# Binding a strand edge and its neighbouring helices on a HotDog domain

An exposed β-strand offers backbone hydrogen bonds to almost any partner, so a binder must find its specificity in the surrounding side chains. On the acyl-CoA thioesterase-like N-terminal HotDog domain-containing protein from Maritalea, such a strand lies beside helices and loops that mix nonpolar surface with charged groups. The problem is to cover the former without leaving the latter buried and unpaired. All structures and binding outcomes described here are computed, and none has been measured.

Target sequence: MENRLDSAALEALIVEICAPWVQELGIKVLDLGENSARFVMPATEKILRHKGPNGGLVSGQALMAGSDTVSFLALSYLNGRFRNCVTVDMATNFMRPLPEGNVIFDAKVLSNGKRLATTRIDIMAEGSEKVATTSTGVFAYIEE

Starting minibinder, 86 residues: SSLPEDQALAARIARALNALLAARAAAADDDDDADPGVDSISISASQDDDGDIQYSVRFRFRSGRIPEFLEKMSEFMEVLDDFFLR

Predicted starting complex, target first:
């Protein structure tokens, strides 16, 4: 069995690897599974929409940035270390709005090969079982 | 609005965004920091089993990841937030 990163190591990766504004999303690890991980992002005023007809709801940009972040964290968790990667493809389905408060990211690693990995992220309000947004990603590990 | 209208609007927005991506890439020359790193964006609307319309945004990357793209193109993504996250 491969040695995996723990929650503290994953949260340290955010500080080490991510841009400051991504760090400010405040993503924390909730729990770690066999091929999955759950995270929480506190959606406060900074990432709520202030403009347009959907003011007060979590911005899609924050949801996409969060999905990318938790994807590489879930992969790093399984790999037992950070492996640098680039996105090949990312698709996000926005189905329902998300209100201010804690937002849960349920990350599943669908495949993790030598060069390519795929993830699925389901996003919901804390305490809700109803998925509001889904994101799927294809990532390529950078060898050099 | 109706599904065909939302699909048509999504297609027009995607065409505009892809033209802007191409212009930004061409203007970047050899400056990687100016290049958005995304080859294309596709936007679609579909109807779920309950009749509610949902939106999908898909990015095909040449380089980088979502946060780097958002830093370079954030003003255009606010348009999508206003339009598709309702």
């Amino acid at each position: 069995m491969e040695n995996r990163l723990d929650s503290a190591a994953l949260e340290a990766l955010i500080v080490e690897i991510c841009a400051p504004w991504v760090q400010e999303l405040g993503i924390k690890v909730l729990d770690l599974g066999e091929n999955s991980a759950r995270f929480v992002m506190p959606a406060t005023e900074k990432i709520l929409r202030h403009k347009g007809p959907n003011g007060g709801l979590v911005s899609g940009q924050a949801l996409m940035a969060g999905s990318d972040t938790v994807s590489f964290l879930a992969l790093s968790y399984l790999n037992g270390r950070f492996r640098n990667c680039v996105t090949v493809d990312m698709a996000t389905n926005f189905m329902r709005p998300l209100p201010e408060g804690n937002v849960i990211f349920d990350a599943k690693v669908l495949s993790n090969g030598k060069r390519l990995a795929t993830t699925r992220i389901d996003i919901m309000a804390e305490g809700s079982e109803k998925v509001a947004t889904t994101s799927t990603g294809v990532f390529a590990y950078i060898e050099e | 609005s109706s599904l065909p209208e939302d699909q048509a609007l999504a297609a027009r927005i995607a065409r505009a965004l892809n033209a802007l991506l191409a212009a930004r890439a061409a203007a970047a020359d050899d400056d990687d920091d100016a290049d958005p790193g995304v080859d294309s964006i596709s936007i679609s609307a579909s109807q779920d089993d309950d009749g509610d319309i949902q939106y999908s945004v898909r990015f095909r990357f040449r380089s980088g990841r979502i946060p780097e793209f958002l830093e370079k193109m954030s003003e255009f993504m606010e348009v999508l937030d206003d339009f598709f996250l309702r």

In the starting model, the binder's second strand and the following loop pair with the target's backbone between T87 and F94. The binder's second helix runs from the target's D68 and M64, past W21, towards R49. Each trial modifies the incumbent, the best design so far, and is compared with it.

## The second helix and the paired strand

The first trial, E71->I in the second helix, makes predicted binding much weaker. The glutamate lies against the target's W21 and hydrogen-bonds to it, whereas the variant cannot be placed reliably. Isoleucine's side chain accepts no hydrogen bond, which may be the cause.

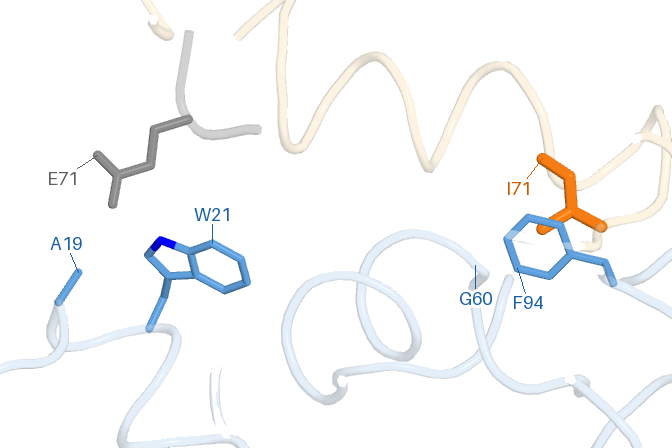
E71->I, overlaid on the earlier pose, with the old side chain gray, the new one orange and target residues A19, W21, G60 and F94 blue. These views use one predicted model apiece and draw its polar contacts as dashes; a bond that most other predictions lack is treated as absent in the text.

F61->D/G64->N, at the strand's end and in the adjoining loop, is predicted to be deleterious. The binder's F61 rests on target T87 and pairs with V88, while its G64 bonds to the T87 backbone. No dependable complex emerges afterwards. Either charging a nonpolar position or losing glycine's flexibility could be responsible.

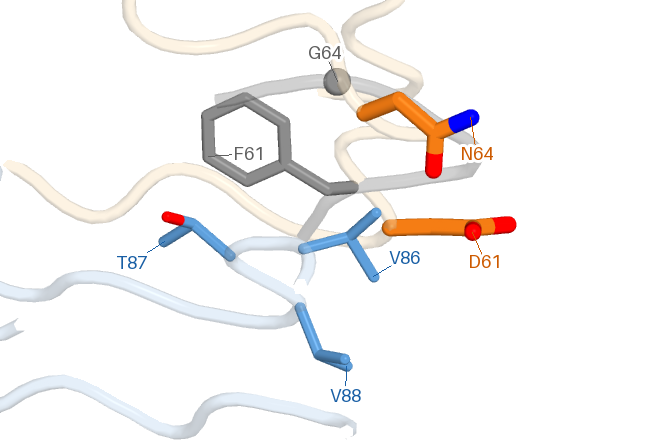
F61->D/G64->N beside target V86, T87 and V88.

In mid-strand, V57->Y is predicted to be neutral. Tyrosine keeps the backbone bond to target T92 and reaches F94, but the binder's R65 leaves target F72. These changes may offset each other, and valine stays.

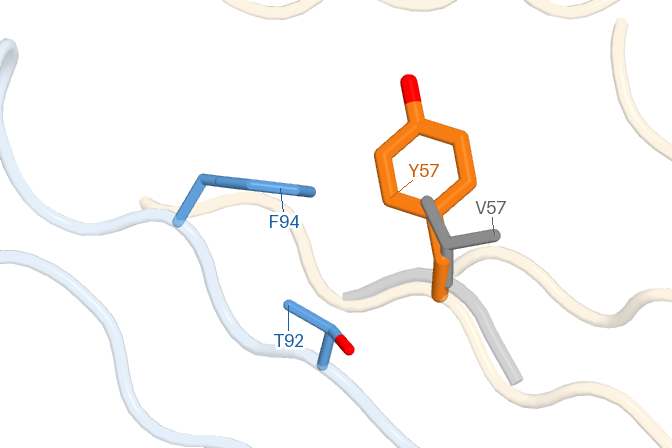
V57->Y with target T92 and F94.

With the helical pair L70->F/E71->M, predicted binding is far weaker. Leucine originally touches target W21 and Q61, and glutamate bonds to W21; the variant has no convincing binding mode. Since replacing E71 alone is already costly, the phenylalanine need not be to blame.

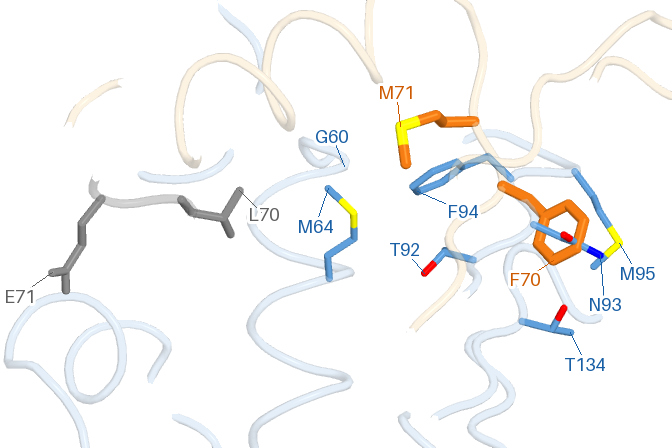
L70->F/E71->M on the earlier pose, with target residues including G60, M64, T92 and F94.

D32->E/I66->L is predicted to be beneficial and becomes the incumbent. Binder loop position 32 makes no lasting target contact in either form. At the start of the second helix, leucine meets the same target residues as isoleucine: M64, D68 and M90. Nearby, binder F61 gains packing against target V88, although R60 loses its salt bridge to target D89 and R65 its packing on target D68. Leucine's greater helix propensity may help, but the trial does not separate the replacements.

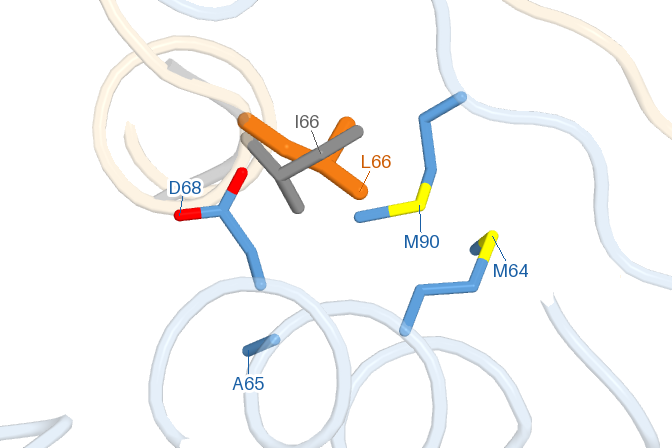
I66->L among target M64, A65, D68 and M90.

V57->I leaves predicted binding essentially unchanged and is not retained. The backbone bond to target T92 persists, the added methyl group finds no new partner, and binder L85 loses contact with target N54. A mainly backbone role would explain why this position accepts both isoleucine and tyrosine.

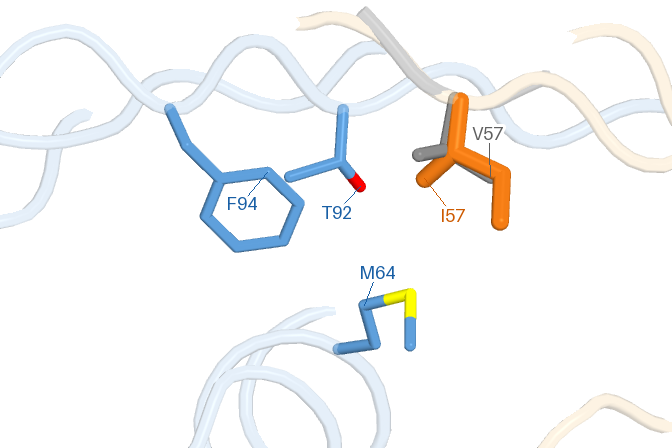
V57->I near target M64, T92 and F94.

## The binder's helices and the polar patch

Predicted binding is stronger with L20->I, which is carried forward. Neither residue at this first-helix position steadily touches the target, and elsewhere binder D81 loses a backbone hydrogen bond with target R49. The contacts do not explain the gain.

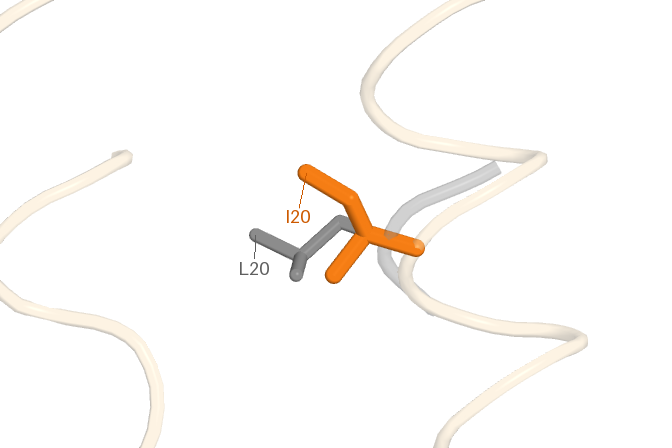
L20->I, with no target residue near enough to draw.

D6->E/M77->L weakens predicted binding. Position 6, in the first helix, remains out of steady contact. In the second helix, methionine's packing against target Q61 gives way to a backbone hydrogen bond, and binder D81 gains a bond to target S59. The flexible methionine may fit this surface better than branched leucine, though an effect of E6 cannot be excluded.

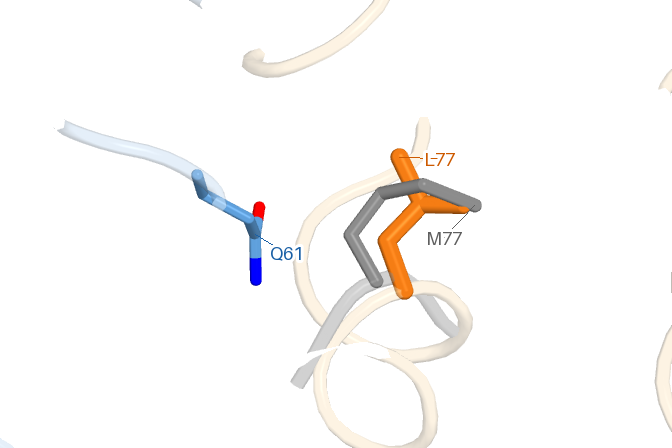
M77->L beside target Q61.

The second-helix combination L70->F/D81->E is also predicted to be deleterious. Phenylalanine retains the incumbent's contacts with target W21, M64 and A65 and adds Q61. Glutamate bonds to the target backbone at G60 and Q61, but has a backbone hydrogen bond with R49 in place of aspartate's salt bridge. Binder S56 and V57 gain contacts too. The additions apparently fail to repay a lost charge pair, a crowded ring, or both.

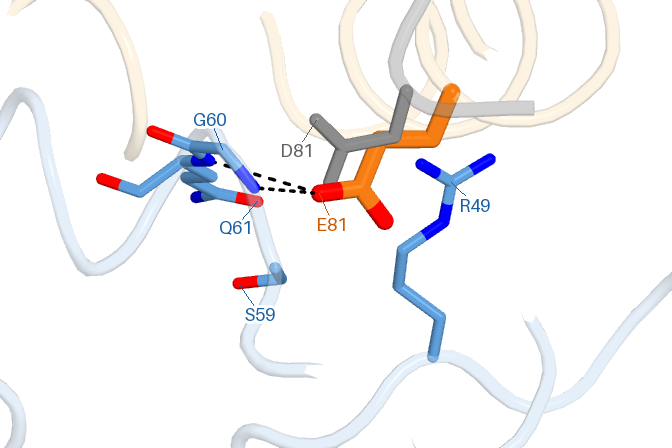
D81->E with target R49, S59, G60 and Q61.

## The strand's charged face

R60->K gives weaker predicted binding despite preserving the charge. In this incumbent the arginine only grazes target V88 and D89, and lysine does likewise, so the contacts offer no clear reason.

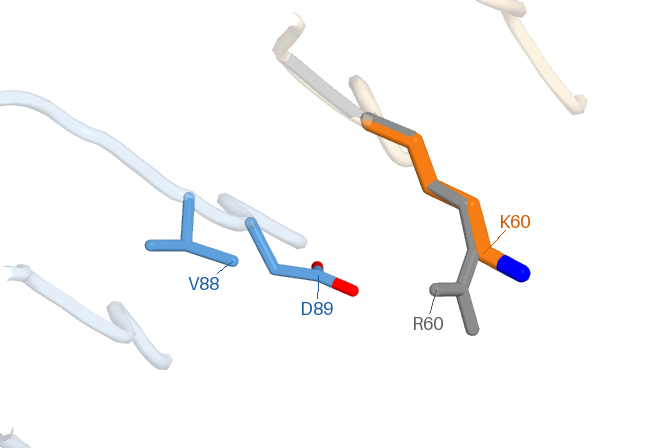
R60->K near target V88 and D89.

R58->M/S74->F is predicted to be strongly deleterious. Methionine preserves the strand's packing on target D89 and A91 but cannot form the salt bridge to D89. In the second helix, phenylalanine settles against target Q61, which serine scarcely reaches, and binder S56 gains a hydrogen bond to target N93. The lost charge is a plausible cause, although the added bulk may contribute.

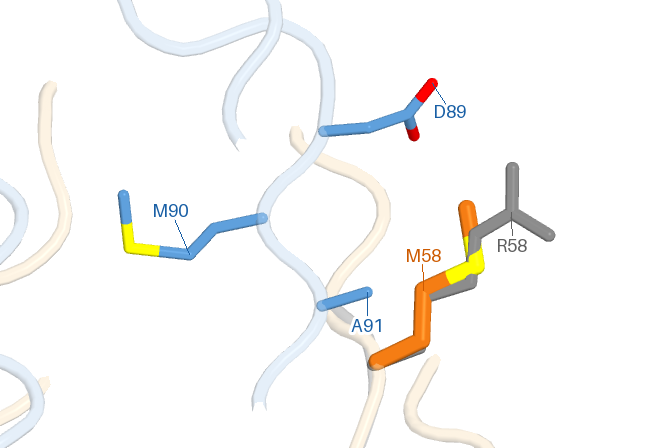
R58->M against target D89, M90 and A91.

## The turn into the second helix

After R65->P/L70->A, predicted binding is much weaker. The loop arginine had covered target F72 and V86, and the leucine W21, M64 and A65; the variant's placement is uncertain. Proline restricts the backbone and alanine removes most of a nonpolar side chain, either of which could unseat the helix.

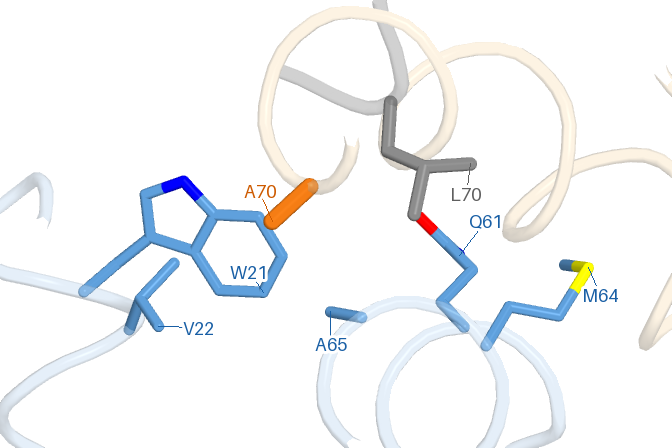
L70->A on the earlier pose, with target W21, V22, Q61, M64 and A65.

L70->D/E71->N is predicted to be severely deleterious as well. Leucine's nonpolar packing and glutamate's bond to target W21 give way to a complex with no reliable arrangement. Burying aspartate in that patch would probably be costly, and asparagine may be too short to reach the tryptophan.

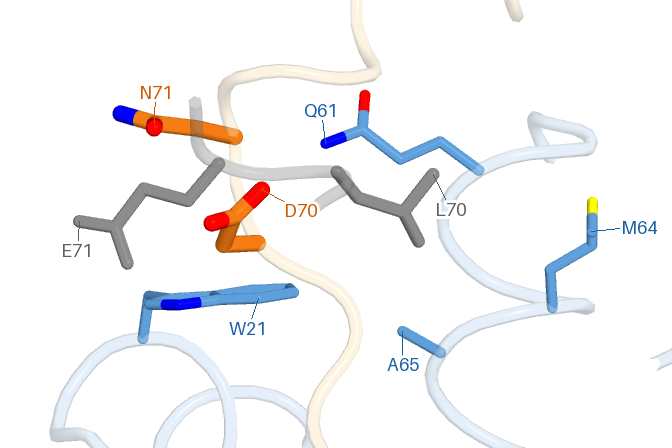
L70->D/E71->N with target W21, Q61, M64 and A65.

L66->Q/P67->Y sharply weakens predicted binding. In the incumbent, leucine sits on target M64, D68 and M90, and proline on V22, A65 and D68. The variant does not dock convincingly, perhaps because an amide suits the methionines poorly or because tyrosine overfills proline's space.

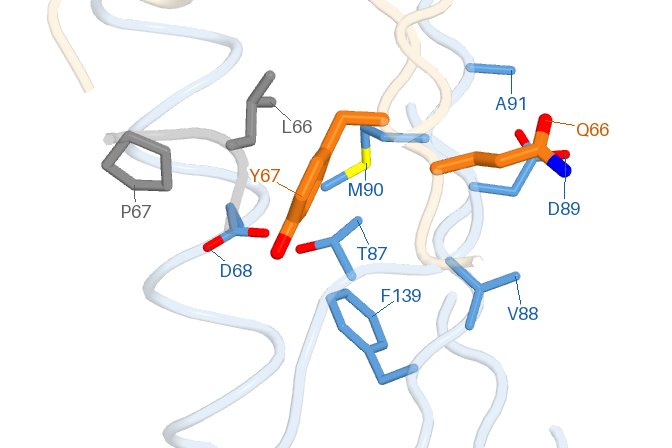
L66->Q/P67->Y on the earlier pose, with target residues including D68, V88 and M90.

## Along the strand and the adjacent helix

Y55->S/F76->Q is predicted to be beneficial, and both replacements enter the incumbent. Serine keeps the strand's backbone bond to target F94, while helical position 76 has no persistent target contact before or after. Exchanging aromatic rings for smaller polar groups might favour the binder's own structure, but the contacts account for neither replacement.

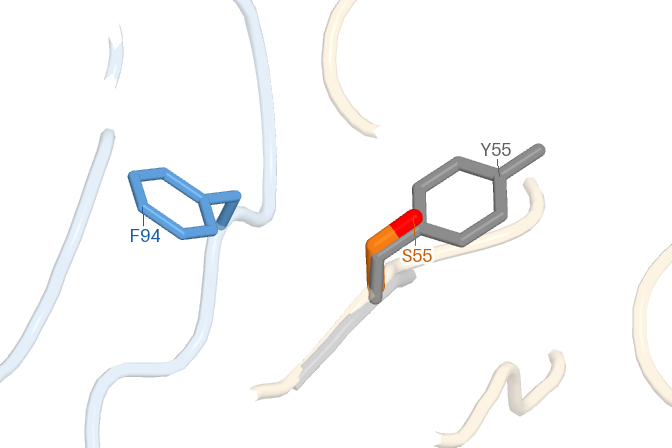
Y55->S beside target F94.

Predicted binding is far weaker with V57->L/R60->S. Leucine keeps the backbone bond to target T92 and adds contact with M64, and binder S56 trades packing on target N93 for a hydrogen bond. R60, which in this incumbent again forms a salt bridge with target D89, becomes a serine that hardly reaches it. The earlier strand trials point towards the lost arginine, although leucine is untested alone.

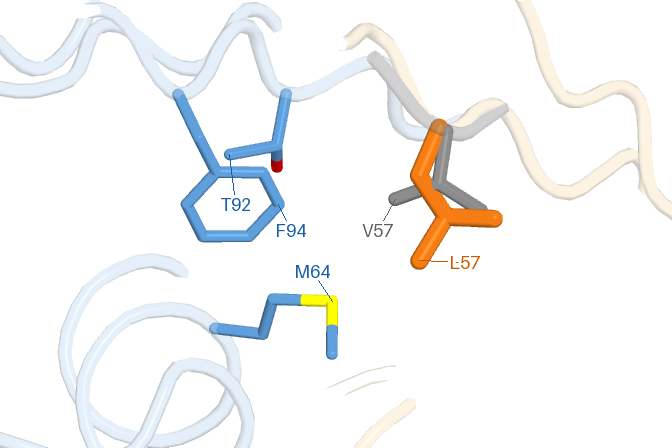
V57->L with target M64, T92 and F94.

L70->V/D81->Q is predicted to be highly deleterious. Valine keeps target W21 and M64 but touches Q61 instead of A65. Glutamine hydrogen-bonds to target R49 and the backbone of V58 and G60, yet lacks aspartate's salt bridge. Binder P67 and E71 gain packing on target W21, seemingly too little to offset the shorter side chain or the missing charge.

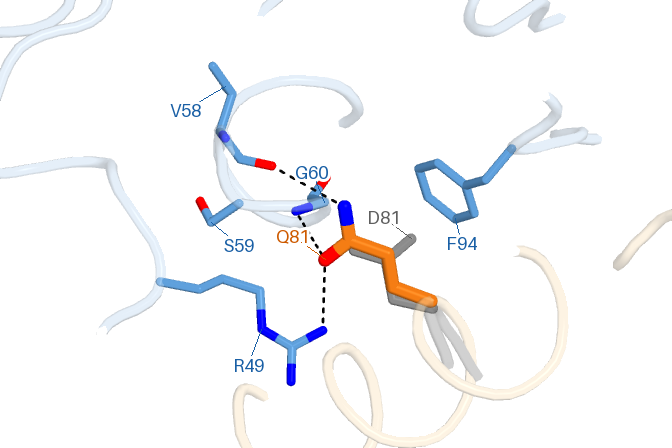
D81->Q, with the old binder laid onto the new pose, among target R49, V58, S59, G60 and F94.

The single strand replacement S55->L makes predicted binding much weaker. The backbone bond to target F94 disappears, as do binder S56's packing on target N93 and the salt bridges from binder R65 and D82 to target D68 and R49. Losses so widely spread suggest that the whole binder shifts. Size alone is an unlikely cause, since tyrosine maintains the pairing.

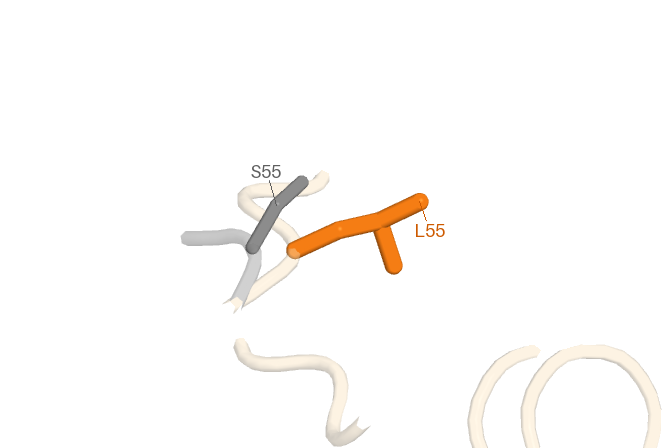
S55->L, with the old binder laid onto the new pose and no target residue near enough to draw.

## The interface as a whole

The best design carries L20->I/D32->E/Y55->S/I66->L/F76->Q. Its predicted binding is far stronger than that of the start, and its interface is modelled with confidence.

Final sequence: SSLPEDQALAARIARALNAILAARAAAADDDEDADPGVDSISISASQDDDGDIQSSVRFRFRSGRLPEFLEKMSEQMEVLDDFFLR

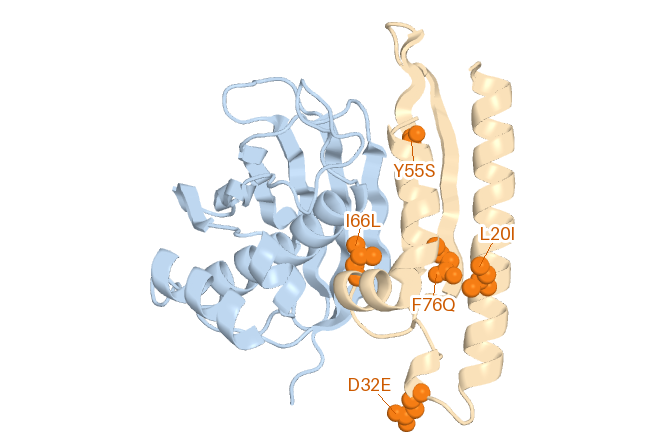
The final complex, with the target pale blue, the binder pale orange and side chains that differ from the start as orange spheres.

The predictions favour a binder whose backbone at positions 55, 57, 59, 61 and 64 pairs with the target's F94, T92, M90, V88 and T87. Serine suits position 55 and leucine does not, while 57 accepts valine, isoleucine or tyrosine. The favoured designs retain F61 and G64, with arginines at 58 and 60 facing target D89; even lysine is a poorer choice at 60.

Along the loop and second helix, they keep R65 near target D68, and nonpolar L66, P67 and L70 over the target patch formed by W21, V22, M64 and M90. Binder E71 supplies a hydrogen bond to target W21, M77 lies on target Q61, and the short carboxylate of D81 pairs with target R49. Of these binder positions, only 71 is tested alone, so the other preferences are less certain. The predictions argue against removing these charges, placing polar groups on the nonpolar patch, or treating extra contacts as improvements in themselves. Positions outside the interface also deserve attention, as the predicted gain from isoleucine at 20 shows.